The surface covered by this binder ran along an exposed β-strand of the target, a β-hydroxyacyl-ACP dehydratase from an unclassified member of the Lentisphaerota, and extended over nearby loops and the start of a helix. It offered backbone groups for strand pairing, two glutamates, and a patch of aromatic and small nonpolar residues.

Target sequence: MPQLFTEFDKTENIAMDVTQIMSLLPHRYPFLLVDNIISVIGTHVVAVKNTTYNEPIFRGYTPDYAVLSGAIQSEIVAQCGCASVLMRPGNQGKLAYYMSIDEAEFYHPVHPGDQLVCEVDLPEGKSRFGRGDGFIKVGDKVVSRTAMTFALISPETAPKEATE

Starting minibinder, 89 residues: GDDDDPLARLRIRFKYDDGNNNIIITITDQNGKEYELVIDISDIDLSDEDDRAKVKKAISKFIDKVIKESGDPELYPYMMDLYLLLFFI

Co-folded model of the target and the binder:
């Protein structure tokens, strides 16, 4: 009974398909942008987004400029990070009400057909506000980086002003 | 160090400096020359469409100038990215 992988290795390297991601995130088609989470180890998360030209995120570009928006790349980083944080013990049932992009850097364009590998590091925070950094690769090339701030809030404690 | 950083080839940075109410945009052309735009948004409400349009105009003019001076066609696709990032501040 040869085992190429142990059960321990699989559980230490948490992988999630989109159905499992939907159990964490409220996003649905066409706003859920992360296809898979392929690794969660400590505070480090690796996820995948595949791009195709028939996605609505490419509307409004001419044929000469069919590129994936940098803002969408930053949102991919944010969704990956939020899923990672919501998986942690003690965060079950919380919501990500607030997100800001503090800094975004773009190095290379992303075209339809590229497979995006998103890596996010979200240090363990004790407050309802967290900061994280993520980057996106295509092959060996880093194409963008995002620094973000998010809030995890229980629905019962959400600020009334924030919901207005 | 910074020289060993695989991200050393920065093309565009967008930064929200909330302490000074500034948006700072840095562009590096294909030859490594840097250009910077600082937009004071102290009197700007980015949730308001007309105020966003003022910021978009400043960004558009800046990118057009950089493309013209640098001859770097790879900068053109980033204009929409910078516009959309205004919604995340």
């Amino acid at each position: 009974m040869p085992q190429l992988f142990t059960e321990f290795d699989k559980t230490e390297n948490i992988a999630m398909d989109v159905t499992q991601i939907m159990s964490l995130l409220p996003h649905r088609y066409p706003f859920l942008l992360v296809d898979n989470i392929i690794s969660v180890i400590g505070t480090h998360v690796v996820a995948v987004k595949n791009t195709t030209y028939n996605e609505p995120i490419f509307r409004g570009y001419t044929p000469d400029y069919a590129v994936l928006s940098g803002a969408i790349q930053s949102e991919i980083v944010a969704q990956c990070g939020c899923a990672s944080v919501l998986m942690r013990p003690g965060n079950q049932g919380k919501l990500a009400y607030y997100m800001s992009i503090d800094e975004a850097e773009f190095y290379h364009p992303v075209h339809p057909g590229d497979q995006l590998v998103c890596e996010v590091d979200l240090p363990e925070g004790k407050s309802r506000f967290g900061r994280g950094d993520g980057f996106i690769k295509v092959g060996d090339k880093v194409v963008s980086r995002t620094a973000m701030t998010f809030a995890l809030i229980s629905p019962e404690t959400a600020p009334k002003e924030a919901t207005e | 160090g910074d020289d060993d950083d695989p991200l050393a080839r920065l093309r565009i940075r967008f930064k929200y400096d909330d302490g000074n109410n500034n948006i700072i945009i840095t562009i590096t052309d294909q030859n490594g020359k840097e250009y910077e735009l600082v937009i004071d948004i102290s009197d700007i409400d980015l949730s308001d469409e007309d105020d966003r349009a003022k910021v978009k105009k400043a960004i558009s003019k800046f990118i057009d100038k950089v493309i013209k001076e640098s001859g770097d066609p790879e900068l053109y696709p980033y204009m929409m990215d910078l516009y959309l990032l205004l919604f995340f501040i």

The binder's first strand paired with the target's, with Arg11, Ile12, Phe14 and Tyr16 making backbone hydrogen bonds along the stretch from target Asp102 to Phe106. Its second helix, from Tyr76 to Phe88, covered the adjoining surface. All structures and outcomes described here were computed, and none was measured. Each mutant was made from the best design so far, called the working design, and compared with it.

The first mutant was D81N/F88A. Binder Asp81 had hydrogen-bonded to target Ser69 and the backbone of Gly70, while binder Phe88 lay against target Ala71 and Ile101. The pair was predicted to be deleterious and was dropped. No reliable complex emerged. Removing the ring may have left nonpolar surface uncovered, although the two swaps could not be judged separately.

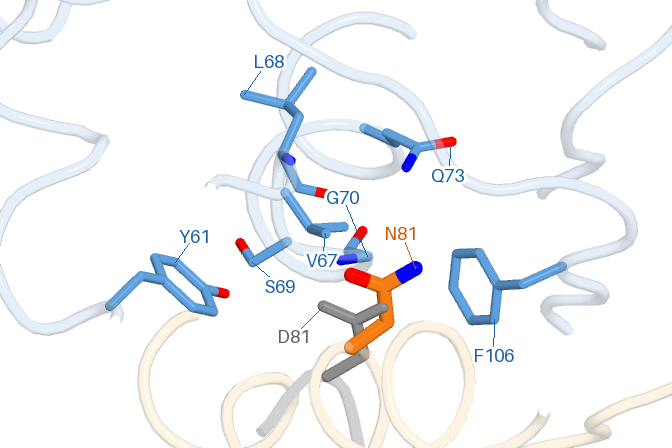
D81N near target Ser69, Gly70 and Phe106, with the old side chain in gray, the new one in orange and target residues in blue. Only one of the repeated predictions is pictured each time, with dashes for its possible hydrogen bonds; only those that persist from model to model count as bonds in the text.

R13K/A58K altered binder Arg13, which formed salt bridges with target Glu103 and Glu105, and binder Ala58, which had no lasting contact. The prediction was neutral, and the working design stayed as it was. Lys13 kept both salt bridges, suggesting that either positive side chain could serve the glutamates.

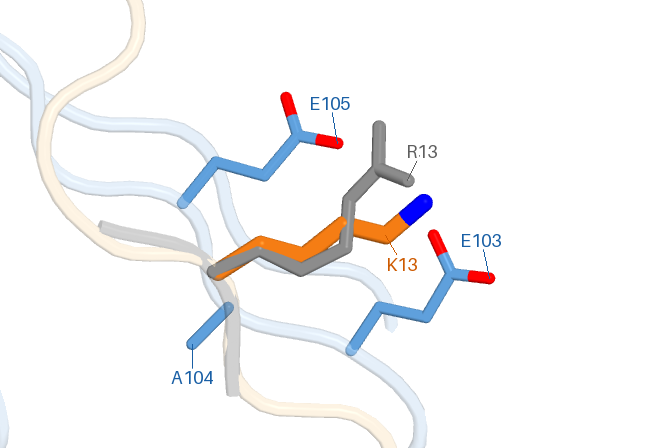
R13K beside target Glu103, Ala104 and Glu105.

In I12G/Y76S, the binder gave up an isoleucine that rested on target Phe106 and a tyrosine that touched target Tyr65. This was predicted to be deleterious and was set aside. The mutant could not be placed with confidence. Glycine removes the side chain and makes a strand more flexible, either of which might have disturbed the pairing.

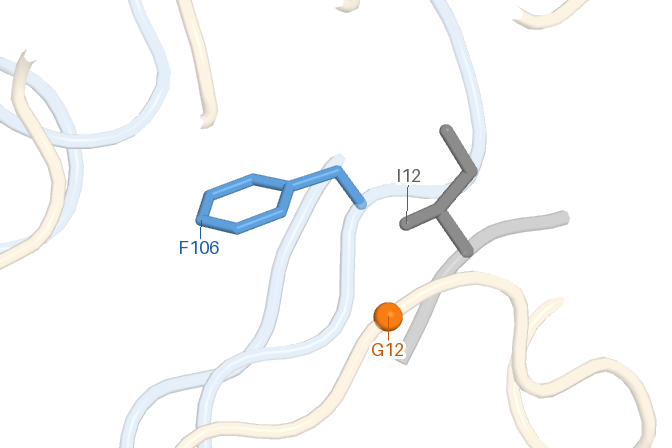
I12G beside target Phe106.

Four swaps came together in L10F/R11Q/P77I/D81S. Binder Leu10 had touched target Glu105 and, along with Arg11, target Tyr107; binder Pro77 met target Tyr65, and Asp81 held target Ser69 and Gly70. The combination was predicted to be neutral and was not adopted. The binder sat differently, with Phe10 now making a backbone bond to target Phe106 and Gln11 bonding to target Glu105. Ile77 reached target Tyr65 and Val67, while Ser81 only grazed the surface. Gains and losses may have cancelled.

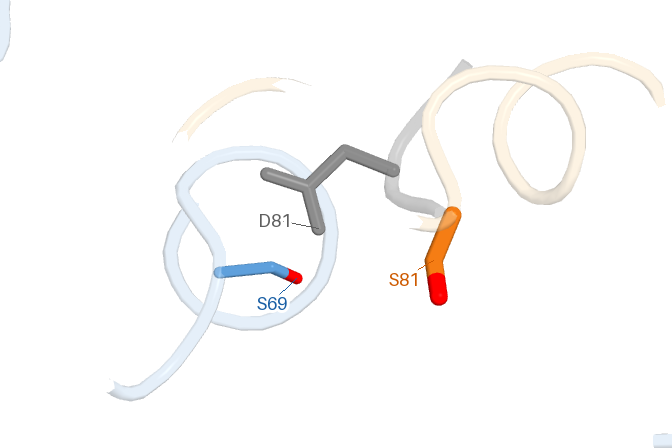
D81S near target Ser69, with the old binder superimposed on the new pose.

D81N/F88D again replaced the binder's aspartate at target Ser69 and Gly70 and its ring at target Ala71 and Ile101. Predicted to be deleterious, it was discarded. No dependable binding mode was found. A carboxylate would plausibly suit the ring's nonpolar site poorly, but Asn81, shared with the first mutant, could also have been responsible.

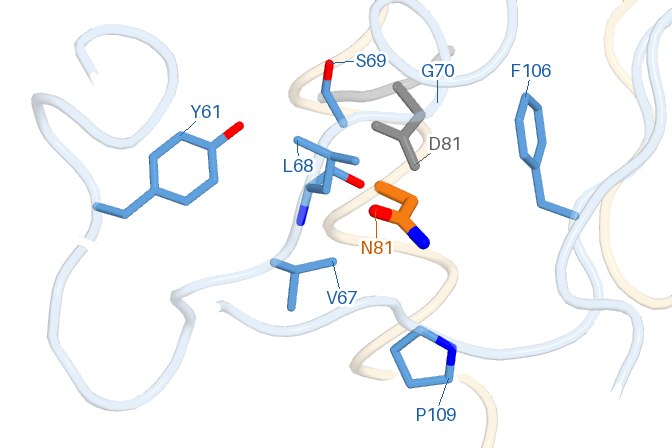
D81N among target Val67, Ser69, Gly70 and Phe106.

Next came R9K/R11M/Y76F/D81Q. Binder Arg9 had brushed target Tyr107, Arg11 lay more fully against it, Tyr76 touched target Tyr65, and Asp81 bonded to target Ser69 and Gly70. The predicted effect was deleterious, so the starting sequence remained the working design. With the mutant's position uncertain, no contacts could explain the result.

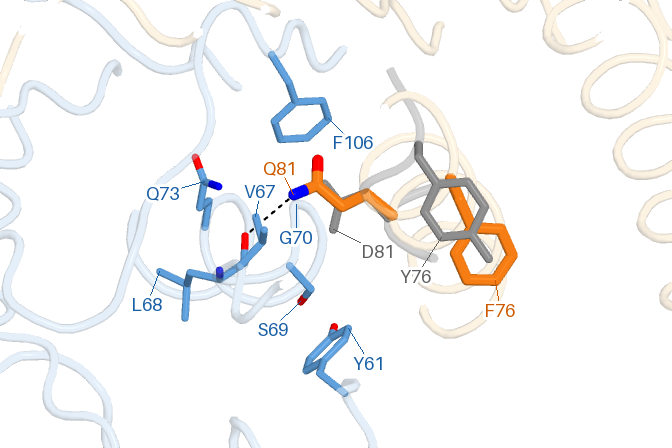
D81Q and Y76F with target Tyr61, Val67, Ser69 and Gly70.

G1S/R9D/R13K/P77I changed the binder's free N-terminus, Arg9 at the edge of target Tyr107, Arg13 at the two target glutamates, and Pro77 on target Tyr65. This mutant was predicted to be beneficial and became the working design. Asp9 lay against target Tyr107 and His108 and hydrogen-bonded to the histidine. Lys13 kept the salt bridge to target Glu105, and Ile77 lightly touched target Pro109. Elsewhere, binder Lys15 gained contact with target Glu103, and Leu85 with target Ile101. The bond to His108 was a plausible contributor, though no mutant isolated it.

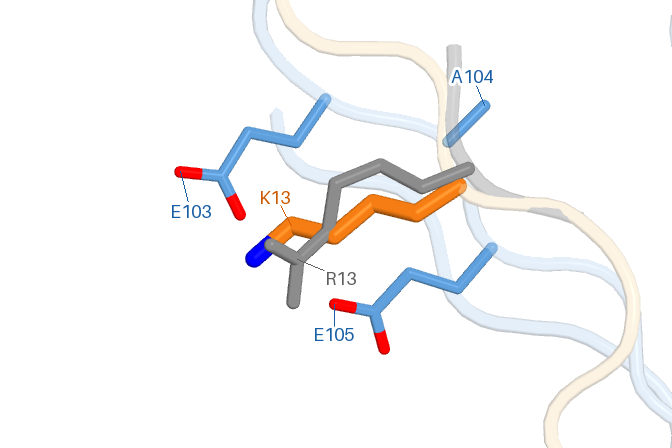
R13K alongside target Glu103, Ala104 and Glu105.

In L7N/R11Q, the swaps fell on binder Leu7, which leaned on target Tyr107, and Arg11, whose backbone paired with target Phe106. Together they were predicted to be deleterious, and neither was kept. Asn7 scarcely reached Tyr107, and Gln11 rested on that ring without making the backbone bond. Binder Tyr78 also lost contact with Phe106, so a looser fit around this target residue may have been the cost.

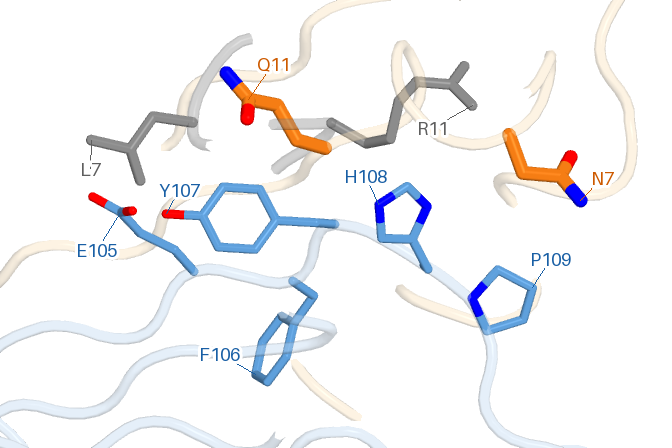
R11Q and L7N along the target segment from Glu105 to Pro109.

L7D/I89V replaced the same leucine on target Tyr107, along with the binder's terminal Ile89, which skimmed target Ser100 and Ile101. The change was predicted to be neutral and was not carried forward. Neither new residue held a steady contact, while binder Ile77 gained one with target Val67. The two original contacts therefore seemed dispensable.

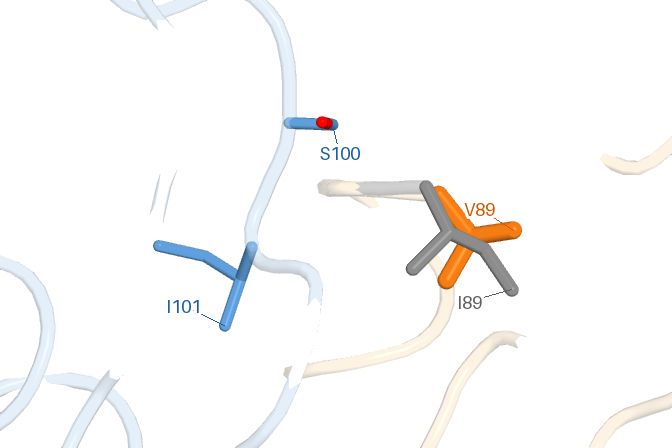
I89V near target Ser100 and Ile101.

Binder Leu10 lay across target Glu105 and Tyr107, and Phe14 paired through its backbone with target Ala104. Exchanging them in L10Q/F14N was predicted to be strongly deleterious, and the mutant was rejected. It had no well-defined position on the target. The polar amides may have removed packing that supported the pairing strand, including packing within the binder itself.

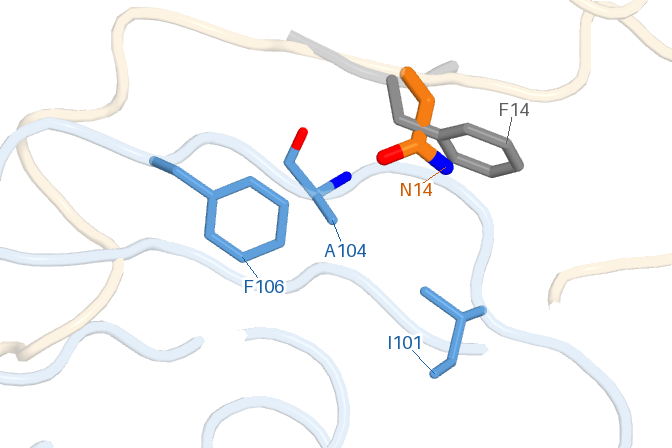
F14N with target Ile101, Ala104 and Phe106, the mutant overlaid on the earlier pose.

I12K/Y78H changed two binder side chains that met target Phe106, one from the strand and one from the helix. The prediction was strongly deleterious, leaving the working design unchanged. No trustworthy complex was obtained. A charged lysine and a smaller, polar histidine were probably poor partners for the phenyl ring.

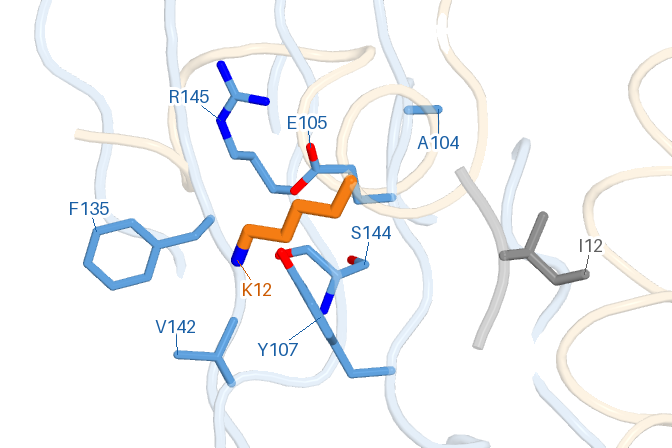
I12K with target Ala104, Glu105, Tyr107 and Val142, the mutant overlaid on the earlier pose.

L7I/L10Y/Y16T/L85Y involved both binder leucines on target Tyr107, the tyrosine paired with target Asp102, and Leu85, which nestled among target Ile101, Ala104 and Phe106. These swaps were predicted to be strongly deleterious and were abandoned. The binding mode became uncertain. Tyrosine might have crowded the site of Leu85, but the other swaps could equally have contributed.

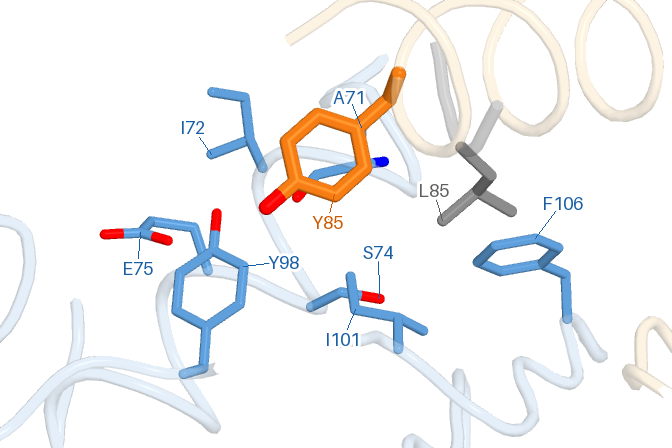
L85Y with target Ala71, Ser74, Ile101 and Phe106, the mutant overlaid on the earlier pose.

D3P/L84D combined a swap at binder Asp3, which made no regular contact, with one at Leu84, which rested on target Ala71. A beneficial effect was predicted, and both entered the working design. Pro3 stayed off the target, and Asp84 only brushed target Ser69 and Ala71. The contacts did not explain the gain.

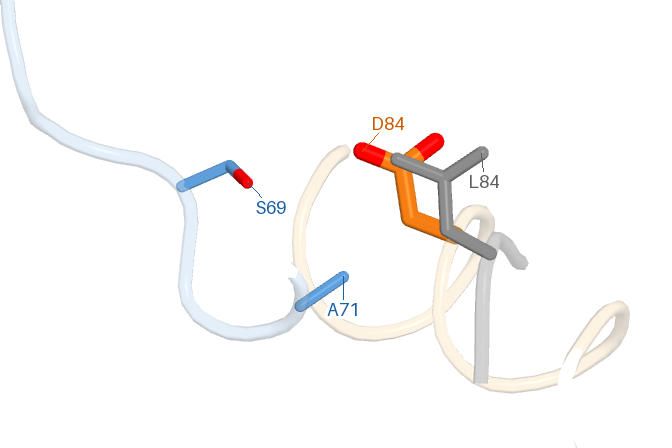
L84D near target Ser69 and Ala71.

L10A/R11H/F14L/K15E ran along the binder's first strand and the loop before it. Leu10 and Arg11 had touched target Tyr107, Arg11 and Phe14 paired with the target backbone, and Lys15 lay against target Glu103. The set was predicted to be strongly deleterious and was not retained. The binder could no longer be placed reliably. Smaller nonpolar side chains and repulsion between Glu15 and target Glu103 were both possible causes.

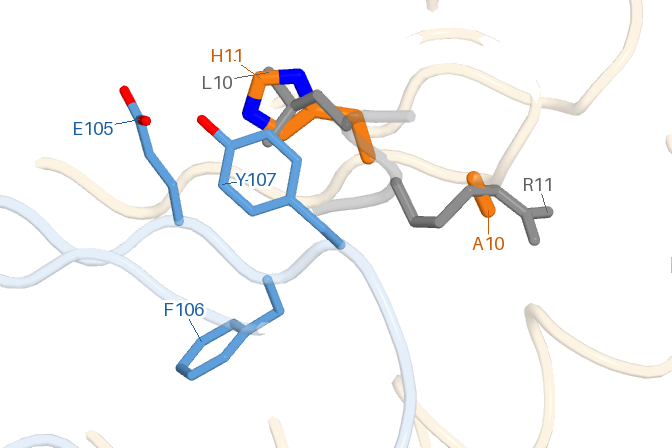
L10A and R11H with target Glu105, Phe106 and Tyr107, the mutant overlaid on the earlier pose.

D81S/F88M replaced binder Asp81, still against target Ser69 and Gly70, and Phe88, by then against target Tyr98 and Ile101. The pair was predicted to be beneficial and was carried forward. Ser81 preserved the hydrogen bond to the Gly70 backbone. Met88 kept the ring's contacts and the backbone bond to Ile101, and also reached target Ala71, Ser74 and Glu75, while binder Leu85 regained Ala71. The flexible thioether side chain may have fitted between the target's helix and strand better than a rigid ring, although serine could have shared the credit.

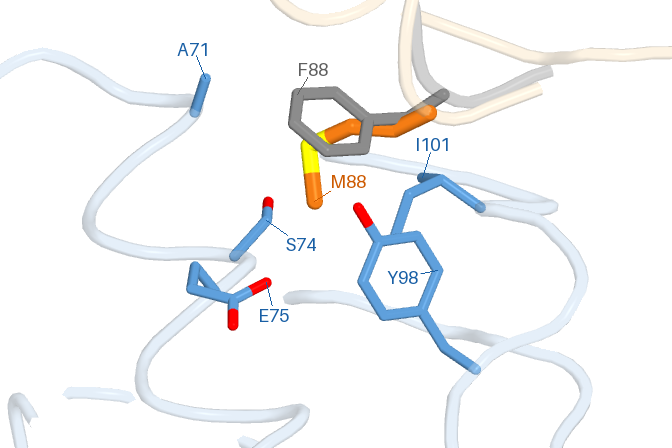
F88M among target Ala71, Ser74, Glu75, Tyr98 and Ile101.

In L7S/I12M/Y76D/M88K, that methionine was exchanged along with binder Ile12 on target Phe106, Leu7 at the fringe of target Tyr107, and Tyr76, which no longer had a steady partner. The result was predicted to be deleterious, and the working design stood. Met12 retained the isoleucine's contacts, and Ser7 and Asp76 stayed clear of the target. Lys88 kept hold of target Ile101 and formed a salt bridge with Glu75, but lost Ala71, Ser74 and Tyr98; binder Leu85 lost target Ala104. The new charge pair apparently did not repay the lost packing.

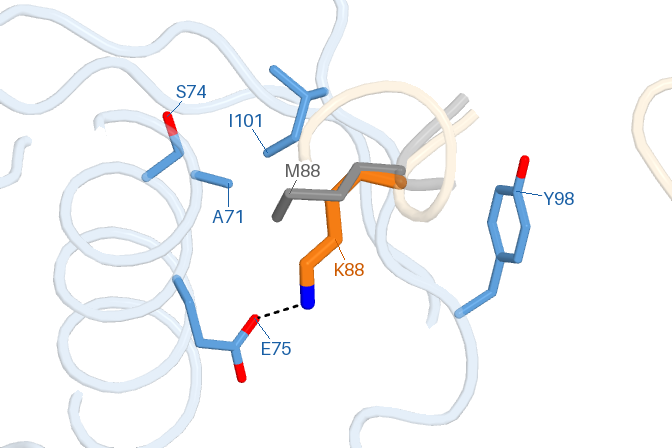
M88K among target Ala71, Ser74, Glu75, Tyr98 and Ile101.

L10F/K15T/Y78F/M88Q altered binder Leu10 on target Glu105 and Tyr107, Lys15 on target Glu103, Tyr78 on target Phe106, and Met88 between the target's helix and strand. It was predicted to be strongly deleterious and was dropped. Gln88 made no lasting contact, Thr15 made only faint ones, and both new phenylalanines met target Pro109. Binder Leu82 picked up target Phe106, but Arg11 lost its backbone bond there, and Asp9 no longer lay against target Tyr107 and His108. Both ends of the interface seemed to have loosened.

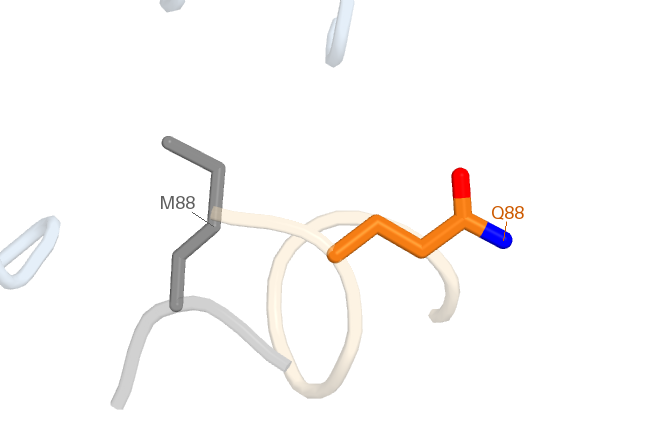
M88Q, with the old binder superimposed on the new pose and no target residue near enough to draw.

The best design overall was thus the one completed by D81S/F88M. It carried G1S/D3P/R9D/R13K/P77I/D81S/L84D/F88M, had a confidently modelled interface, and was predicted to be far better than the starting binder.

Final sequence: SDPDDPLADLRIKFKYDDGNNNIIITITDQNGKEYELVIDISDIDLSDEDDRAKVKKAISKFIDKVIKESGDPELYIYMMSLYDLLFMI

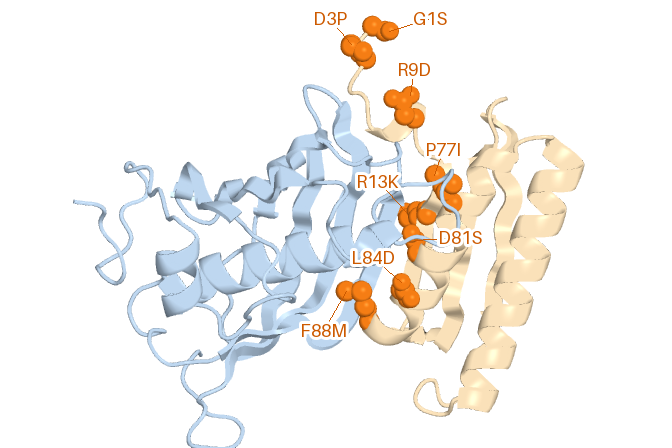
The final complex, with the target in pale blue, the binder in pale orange and side chains that differ from the start as orange spheres.

The predictions favored a binder whose residues 11, 12, 14 and 16 paired with the target strand from Asp102 to Phe106, supported by nonpolar packing. Binder Ile12, Tyr78 and Leu85 gathered around target Phe106, and Leu10 lay on target Glu105 and Tyr107. At binder position 88 they favored a long, flexible, nonpolar side chain, with methionine spanning target Ala71, Tyr98 and Ile101. The preferred polar arrangement on the binder was lysine or arginine at 13 facing the target's glutamates, lysine nearby at 15, a small hydrogen-bonding residue at 81 for target Gly70, and aspartate at 9 for target His108. Binder positions 7, 58 and 89 appeared more tolerant, and 84 did not need to be hydrophobic.

The predictions disfavored mutants with glycine or a charge at binder position 12, a small or polar residue at 10 or 88, an amide at 81, or a replacement for Phe14, Tyr78 or Leu85. Because every mutant combined several swaps, each of these preferences remained an inference. Taken together, they favored keeping the strand pairing and the cover over target Phe106 intact, and refining the fit around them.